Biochemist: The target is a DUF3024 domain-containing protein from Saccharospirillaceae.

Target sequence: MRNQISKPNSTVPTDFERRQIDRQVQNFLLNVVPVNYRGPGEVRFSAEQWTVELFEVQAHPVHRQRGVRLPLALLRSDGRGQPWQLFFRGEQGHWREYPVTDKQPFLRLEAALAEIESDKYRVFW

Starting binder: MSVLEQIRELLKEMFEAKGKGDKEGMREKVEAAVKLAEENPEEFSNDKVKASLSVIESKVLEGSEELTLGDYLRVMAFLDAVIEELKQ

Predicted structure:
């Protein structure tokens, strides 16, 4: 399914597309995270090209002036117009693809974010 | 093996038991981890590790909420960070 290694669809997003991605994730941070996140830190994101990572930041347990980045979810697309894959952390801390019944793709970023919000398999929050 | 490493192993076994649906096994491992922490307060003194284990205890032993993968990954990350510092 997805092992295309050299595709034009992985081009860099335009400035407009980057702002759209940022806006959608910022809206998620504003409206969804406060309802679901119960930890003492905060949830942040980074977005580069067609990849969005959500992570929790807490103080390092020994070096309290440092942050510890605790990955929460990874969302990735092969490019403009391509579906988004959603990943969660496995038990050993590696990324595992979110189980999608019938292998239905997330055609829009918002759909993948909605799966994180619902967390029906209890793998994000 | 240090106390923290023993607690880490017990929590790993607890989460393996969760994957098998073995709730009695989960409780046994958390009880053992909590007992080991209580018996070794000097070695089990880091606030982040203590808070993270307390969440595990509350959810598994007291049934406050369902244990999540995130709860497990947090306590393991903090244990690993502290254990790594002790090896330096």
């Amino acid at each position: 399914m997805r092992n295309q290694i050299s595709k034009p669809n992985s081009t860099v997003p335009t400035d407009f597309e980057r702002r759209q991605i940022d806006r959608q994730v910022q809206n998620f941070l504003l409206n969804v995270v406060p309802v679901n996140y119960r930890g003492p830190g905060e949830v942040r994101f980074s977005a580069e090209q067609w990849t969005v990572e959500l992570f929790e930041v807490q103080a390092h347990p020994v070096h309290r002036q440092r942050g510890v980045r605790l990955p929460l979810a990874l969302l990735r697309s092969d490019g403009r117009g391509q579906p988004w894959q959603l990943f969660f952390r496995g038990e050993q801390g590696h990324w595992r693809e979110y189980p999608v019944t019938d292998k239905q793709p997330f055609l829009r970023l918002e759909a993948a974010l909605a799966e994180i919000e619902s967390d029906k398999y209890r793998v994000f929050w | 093996m240090s106390v923290l490493e023993q607690i880490r192993e017990l929590l790993k076994e607890m989460f393996e038991a969760k994957g098998k649906g073995d709730k009695e096994g989960m409780r046994e491992k958390v009880e053992a981890a909590v007992k080991l922490a209580e018996e070794n307060p000097e070695e089990f003194s880091n606030d982040k590790v203590k808070a993270s284990l307390s969440v595990i205890e509350s959810k598994v032993l007291e049934g406050s909420e369902e244990l999540t993968l995130g709860d497990y990954l947090r306590v393991m990350a903090f244990l690993d960070a502290v254990i790594e510092e002790l090896k330096q």

Structural biologist: All structures and binding effects here are computed predictions, not measurements.

Biochemist: The first step mutates the binder's threonine 68 to serine. What happens?

Structural biologist: This loop threonine rests against target Trp125 and hydrogen-bonds to its backbone. The predicted effect is neutral, so the starting design remains the parent. Serine keeps the bond but loses the packing, suggesting the methyl group is dispensable.

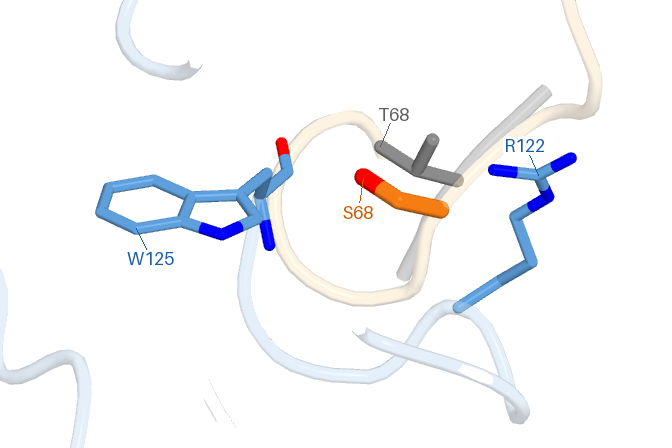
Threonine 68 to serine beside target Arg122 and Trp125, with the old side chain gray, the new one orange and target residues blue. Throughout, dashed lines are the polar contacts of just the one model drawn; the text goes by what most predictions agree on, which may be fewer bonds.

Biochemist: What about glutamate 85 to aspartate, in helix 4?

Structural biologist: Glu85 touches Val62 and His63 in a target loop, hydrogen-bonding to the histidine. The prediction hardly changes, and the parent stays. The shorter acid still reaches Val62 and keeps the bond.

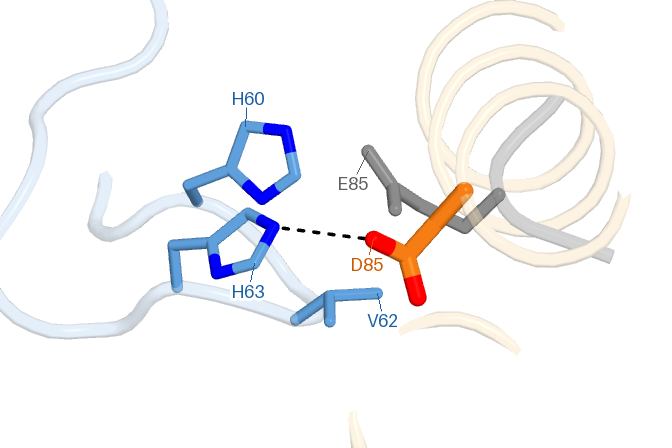
Glutamate 85 to aspartate, with target His60, Val62 and His63.

Biochemist: And glutamate 85 to lysine?

Structural biologist: That reverses the charge beside target His63. The predicted effect is strongly negative, and the binder can no longer be placed reliably. Lysine cannot accept a hydrogen bond, and this arginine-rich loop probably disfavors positive charge.

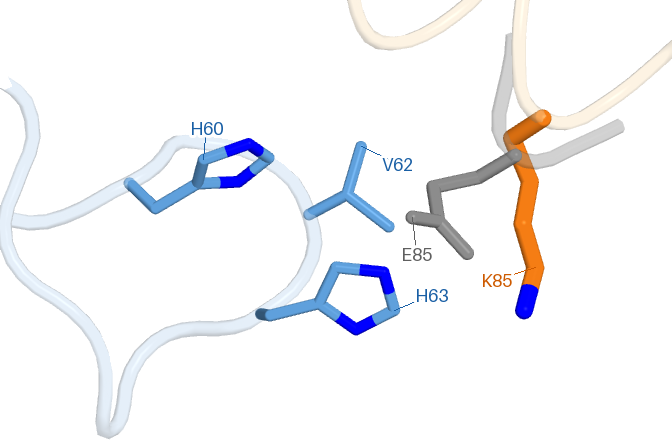
Glutamate 85 to lysine, with target His60, Val62 and His63.

Biochemist: How does valine 82 to phenylalanine fare?

Structural biologist: Val82, also in helix 4, lies against target Pro61. The predicted effect is sharply negative, leaving the binding position uncertain. The ring may be too bulky here.

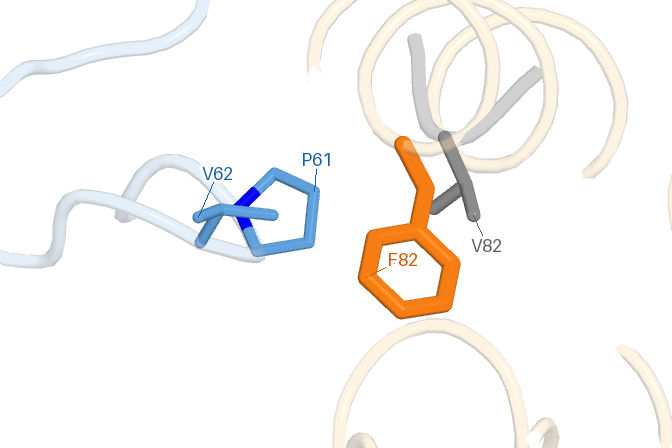
Valine 82 to phenylalanine, with target Pro61 and Val62.

Biochemist: Take lysine 48 to proline, glutamate 66 to arginine and phenylalanine 78 to glutamate together.

Structural biologist: Lys48, in helix 3, hydrogen-bonds to target Gln58 and touches Ala59 and Pro61. Loop residue Glu66 grazes target Arg122, while Phe78, in helix 4, covers target Gln58 and Pro61. The predicted effect is very negative, with no dependable arrangement. Proline could distort the helix, arginine repel Arg122, or glutamate spoil a nonpolar contact; these cannot be separated.

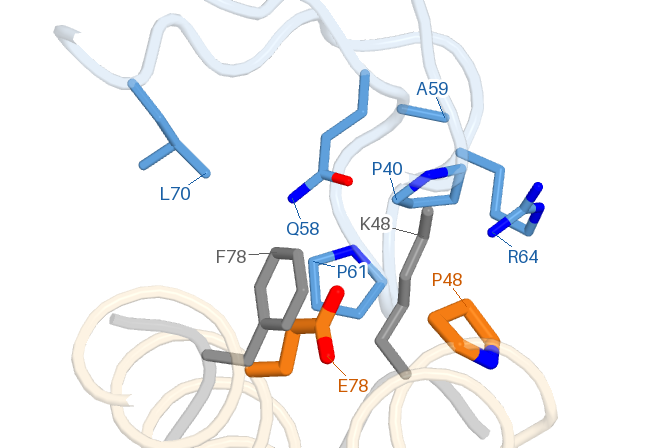
Phenylalanine 78 to glutamate and lysine 48 to proline, with target Gln58, Ala59 and Pro61.

Biochemist: What of phenylalanine 15 to histidine, arginine 74 to glutamate and phenylalanine 78 to leucine?

Structural biologist: Phe15, in helix 1, touches target Glu91. Arg74, in helix 4, forms a salt bridge with target Glu56, and Phe78 covers target Gln58 and Pro61. Together they have a large negative predicted effect, and placement is unreliable. An acid facing Glu56 may be repelled, but any of the mutations could contribute.

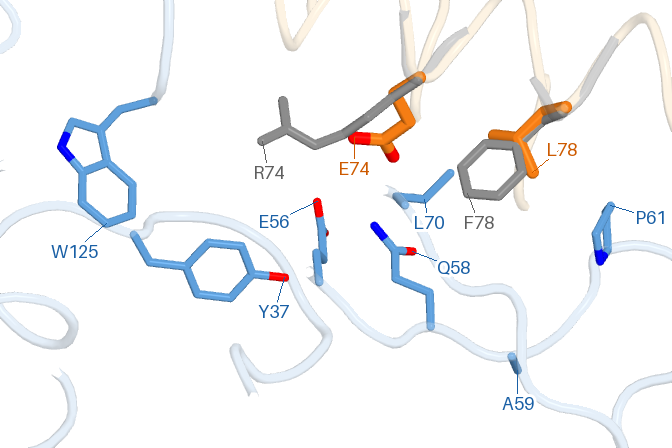
Phenylalanine 78 to leucine and arginine 74 to glutamate, overlaid on the parent's pose, with target Glu56, Gln58 and Pro61.

Biochemist: And phenylalanine 78 to leucine alone?

Structural biologist: This isolates the ring against target Gln58 and Pro61. The predicted effect is negative, though less severe, and the pose remains uncertain. Leucine is nonpolar too, so the ring's size or flat face probably matters.

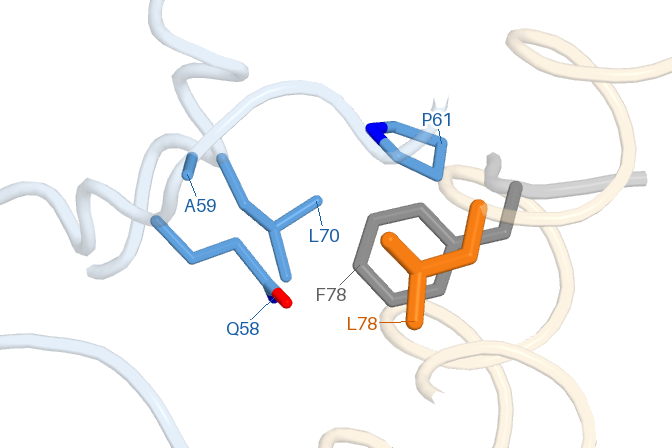
Phenylalanine 78 to leucine, with target Gln58, Ala59, Pro61 and Leu70.

Biochemist: What does glutamate 65 to aspartate do?

Structural biologist: Glu65, in a binder loop, forms a salt bridge with target Arg38. The predicted effect is neutral, and we keep the parent. Aspartate makes no lasting contact, so that bridge seems to contribute little.

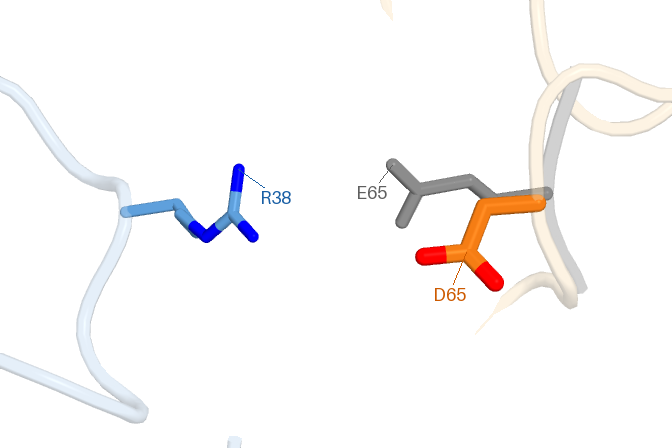
Glutamate 65 to aspartate, with target Arg38.

Biochemist: Consider phenylalanine 15 to methionine, aspartate 47 to glutamate and arginine 74 to leucine.

Structural biologist: Phe15 touches target Glu91, Asp47 in helix 3 brushes target Arg64, and Arg74 pairs with target Glu56. The predicted effect is positive, making this the new parent. Met15 retains the Glu91 contact, Glu47 has no steady partner, and Leu74 meets target Gln58 and Leu70. Binder Leu69 also gains target Arg89 and Gly90. Added packing may outweigh the lost salt bridges, though no single mutation can be credited.

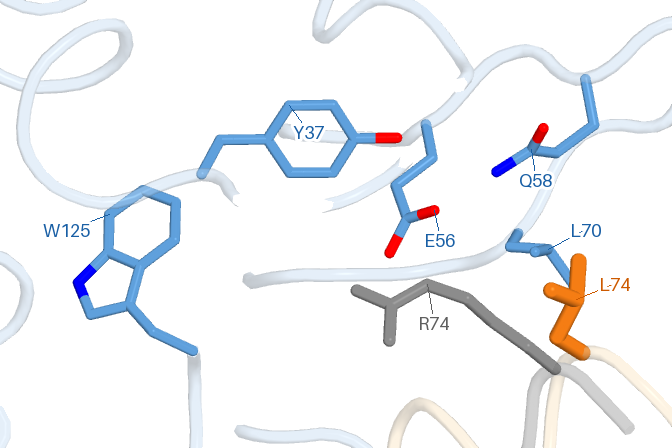
Arginine 74 to leucine, with target Glu56, Gln58 and Leu70.

Biochemist: How about leucine 69 to aspartate?

Structural biologist: Leu69, early in helix 4, nestles against target Arg89, Gly90 and Glu91. The predicted effect is strongly negative, with no trustworthy pose. Aspartate probably sacrifices nonpolar packing while bringing a like charge toward Glu91.

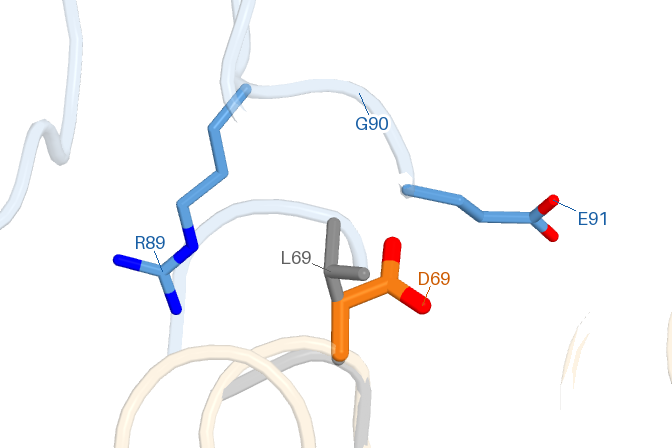
Leucine 69 to aspartate, overlaid on the parent's pose, with target Arg89, Gly90 and Glu91.

Biochemist: And leucine 69 to valine, glycine 70 to alanine and leucine 74 to phenylalanine?

Structural biologist: Leu69 covers that same stretch, Gly70 skims target Arg89, and Leu74 touches target Gln58 and Leu70. The predicted effect is neutral, so the parent stands. Val69 keeps Gly90 and Glu91, Ala70 makes only glancing contacts, and Phe74 adds target Glu56 and Val68. Gains and losses may cancel.

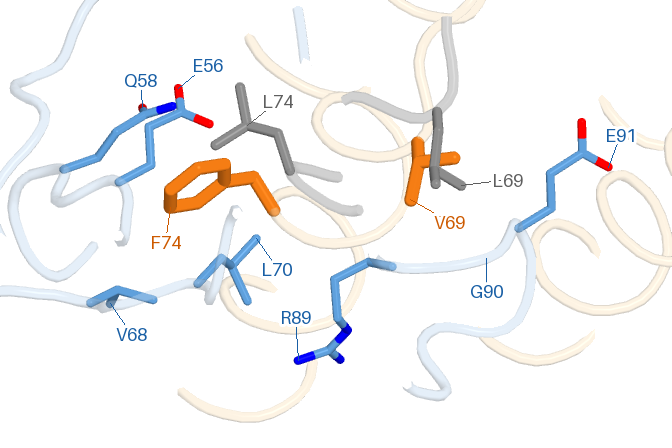
Leucine 74 to phenylalanine and leucine 69 to valine, with target Glu56, Gln58, Val68, Leu70, Gly90 and Glu91.

Biochemist: What comes of glycine 70 to proline?

Structural biologist: Gly70, near the start of helix 4, only skims target Arg89. Here the predicted effect is positive, and this becomes the parent. Proline settles against target Val123, Phe124 and Trp125. Binder Leu69 exchanges target Arg89 for Phe88 and Val123, while Leu74 loses its packing. Proline often suits a helix's first turn, and probably adds both rigidity and nonpolar surface.

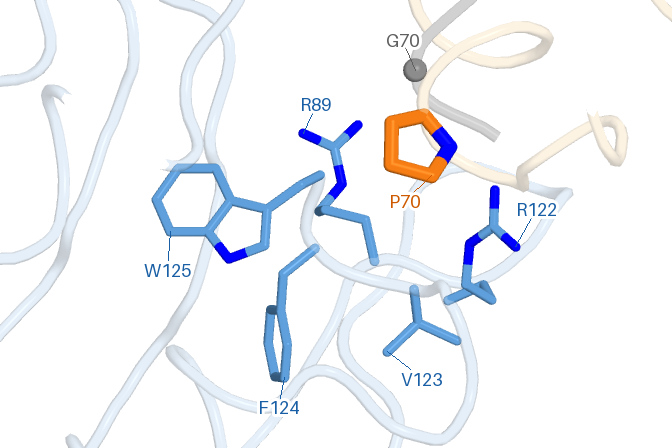
Glycine 70 to proline, with target Arg89, Val123, Phe124 and Trp125.

Biochemist: Now take tyrosine 72 to arginine, alanine 81 to glutamine and glutamate 85 to serine.

Structural biologist: Along helix 4, Tyr72 touches target Glu91, Ala81 meets target Pro61, and Glu85 bonds to target His63. The predicted effect is heavily negative, and the complex becomes uncertain. Losing the ring, losing the acid or adding a polar group beside Pro61 could each be responsible.

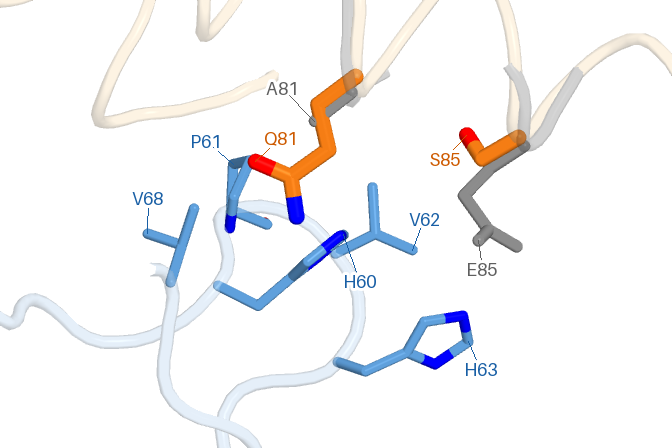
Alanine 81 to glutamine and glutamate 85 to serine, overlaid on the parent's pose, with target His60, Pro61, Val62 and His63.

Biochemist: What about alanine 81 to leucine?

Structural biologist: Alanine's methyl group meets target Pro61. The predicted effect is strongly positive, and we carry this forward as the parent. Leucine reaches target His60 and Val68 as well, and binder Glu85 also gains His60. The larger nonpolar side chain probably fills space that alanine leaves empty.

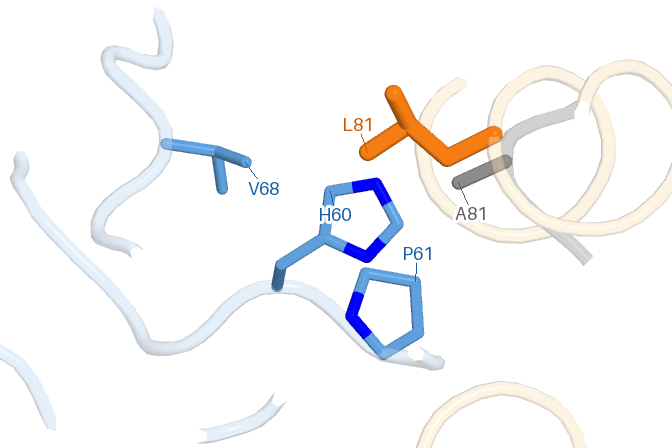
Alanine 81 to leucine, with target His60, Pro61 and Val68.

Biochemist: How does glutamate 85 to aspartate behave in this parent?

Structural biologist: Glu85 now touches target His60, Val62 and His63. Again the predicted effect is neutral, and glutamate stays. Aspartate loses His60 but keeps the hydrogen bond to His63, which seems to matter more than length.

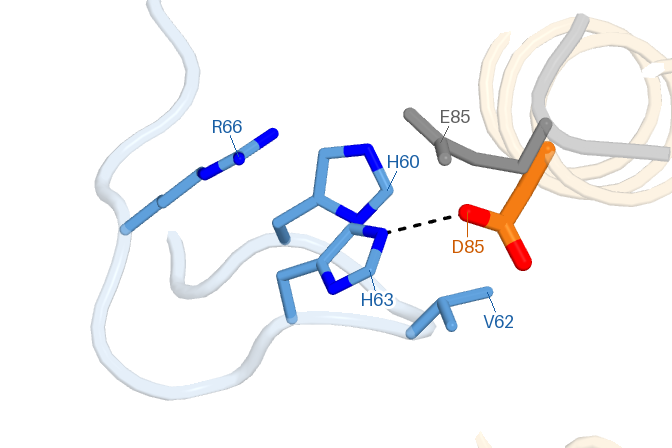
Glutamate 85 to aspartate, with target His60, Val62, His63 and Arg66.

Biochemist: And leucine 69 to threonine, tyrosine 72 to alanine and valine 82 to leucine?

Structural biologist: Leu69 touches target Phe88, Gly90, Glu91 and Val123; Tyr72 meets target Glu91; and Val82 meets target Pro61. The combination has a strongly negative predicted effect. Thr69 makes only faint contacts, Ala72 none that persist, and Leu82 merely grazes target Val62. Packing seems to loosen at both ends of the helix.

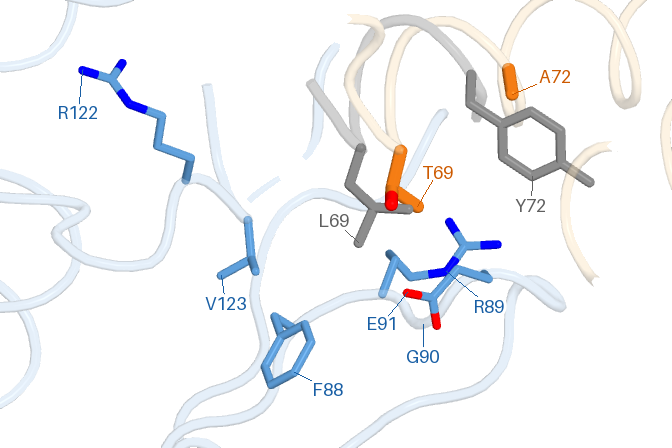
Leucine 69 to threonine and tyrosine 72 to alanine, with target Phe88, Gly90, Glu91 and Val123.

Biochemist: What happens with glutamate 65 to leucine, leucine 69 to asparagine and leucine 73 to tyrosine?

Structural biologist: In this parent Glu65 pairs with target Arg38, Leu69 sits as just described, and Leu73 lies against target Arg89 and Glu91. The predicted effect is sharply negative. Leu65 finds no steady partner, and Tyr73 keeps only Arg89. Asn69 hydrogen-bonds to Arg89's backbone, but of leucine's packing partners retains only Val123. The new bond apparently cannot offset the combined losses.

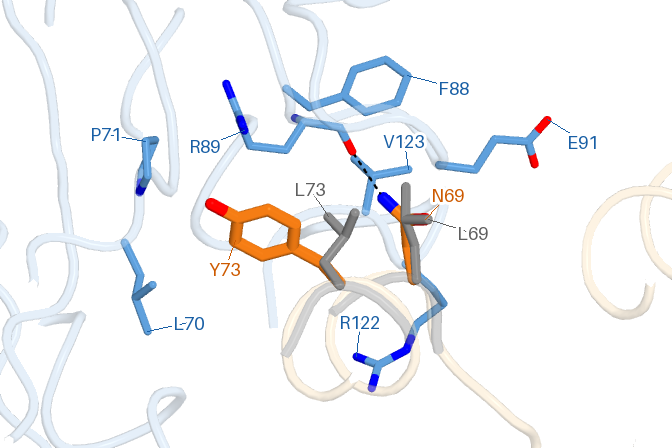
Leucine 69 to asparagine and leucine 73 to tyrosine, with target Phe88, Arg89, Glu91 and Val123.

Biochemist: And phenylalanine 78 to leucine in the current parent?

Structural biologist: Phe78 rests on target Pro61. This time the predicted effect is strongly negative. Leucine still touches Pro61, though binder Glu65 loses target Arg38 and binder Leu69 loses target Gly90. Those changes hardly explain the drop; the ring may help seat the helix.

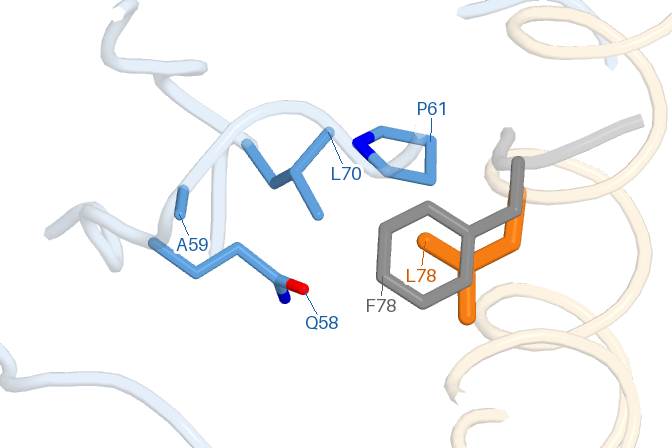
Phenylalanine 78 to leucine, with target Gln58, Ala59, Pro61 and Leu70.

Biochemist: What of glutamate 47 to leucine, lysine 48 to histidine and tyrosine 72 to leucine?

Structural biologist: Glu47 has no steady partner. Lys48 bonds to target Gln58 and touches Ala59 and Pro61, close to the like-charged Arg64. Tyr72 meets target Glu91. The predicted effect is very negative. His48 keeps Pro61 and bonds to Arg64, but gives up Gln58 and Ala59. Neither leucine holds a contact, and binder Asn46 loses its packing against target Pro61. These losses plausibly outweigh removing the repulsion.

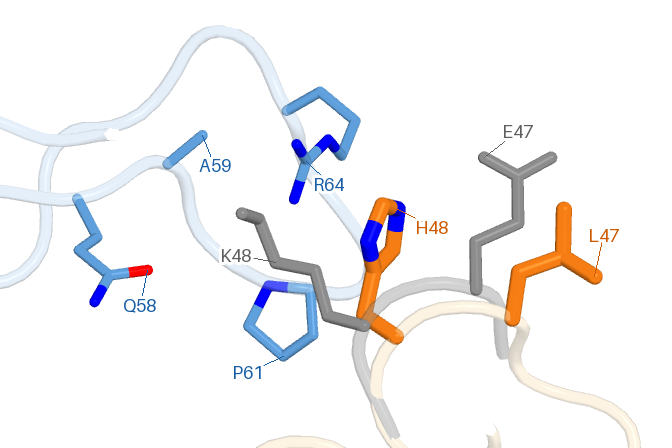
Lysine 48 to histidine and glutamate 47 to leucine, with target Gln58, Ala59, Pro61 and Arg64.

Biochemist: Which design is best overall?

Structural biologist: The parent carrying Met15, Glu47, Pro70, Leu74 and Leu81. Its predicted binding is far better than the starting design's, and its interface is modelled with confidence.

Final binder: MSVLEQIRELLKEMMEAKGKGDKEGMREKVEAAVKLAEENPEEFSNEKVKASLSVIESKVLEGSEELTLPDYLLVMAFLDLVIEELKQ

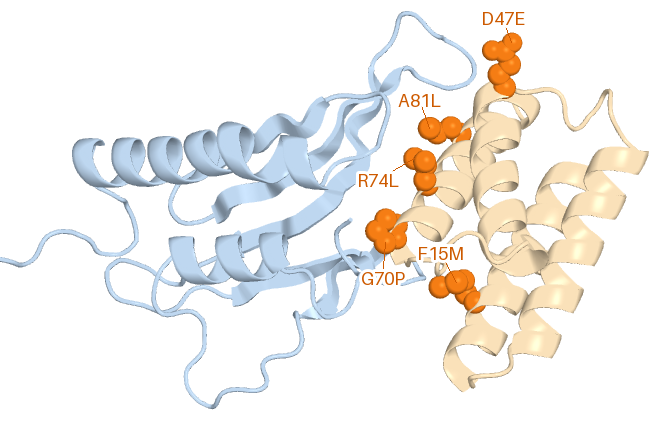
The final complex, with the target pale blue, the binder pale orange and side chains that differ from the start as orange spheres.

Biochemist: So what does this target want from a binder?

Structural biologist: The predictions favor a largely nonpolar helix 4 spanning two patches. Around target Pro61, they favor aromatic Phe78, compact Val82, leucine rather than alanine at 81, and either acid at 85 to hydrogen-bond with target His63. Binder Asn46 and Lys48 flank this patch, though neither is tested alone.

At target Phe88 to Glu91 and Val123 to Trp125, they favor a nonpolar residue at binder position 69 and proline at 70. Tyr72 and Leu73 look worth keeping, although that evidence comes only from combined mutations. The salt bridges to target Arg38 and Glu56 appear expendable.

They disfavor lysine at 85, phenylalanine at 82, loss of the ring at 78, and aspartate, or probably other polar side chains, at 69.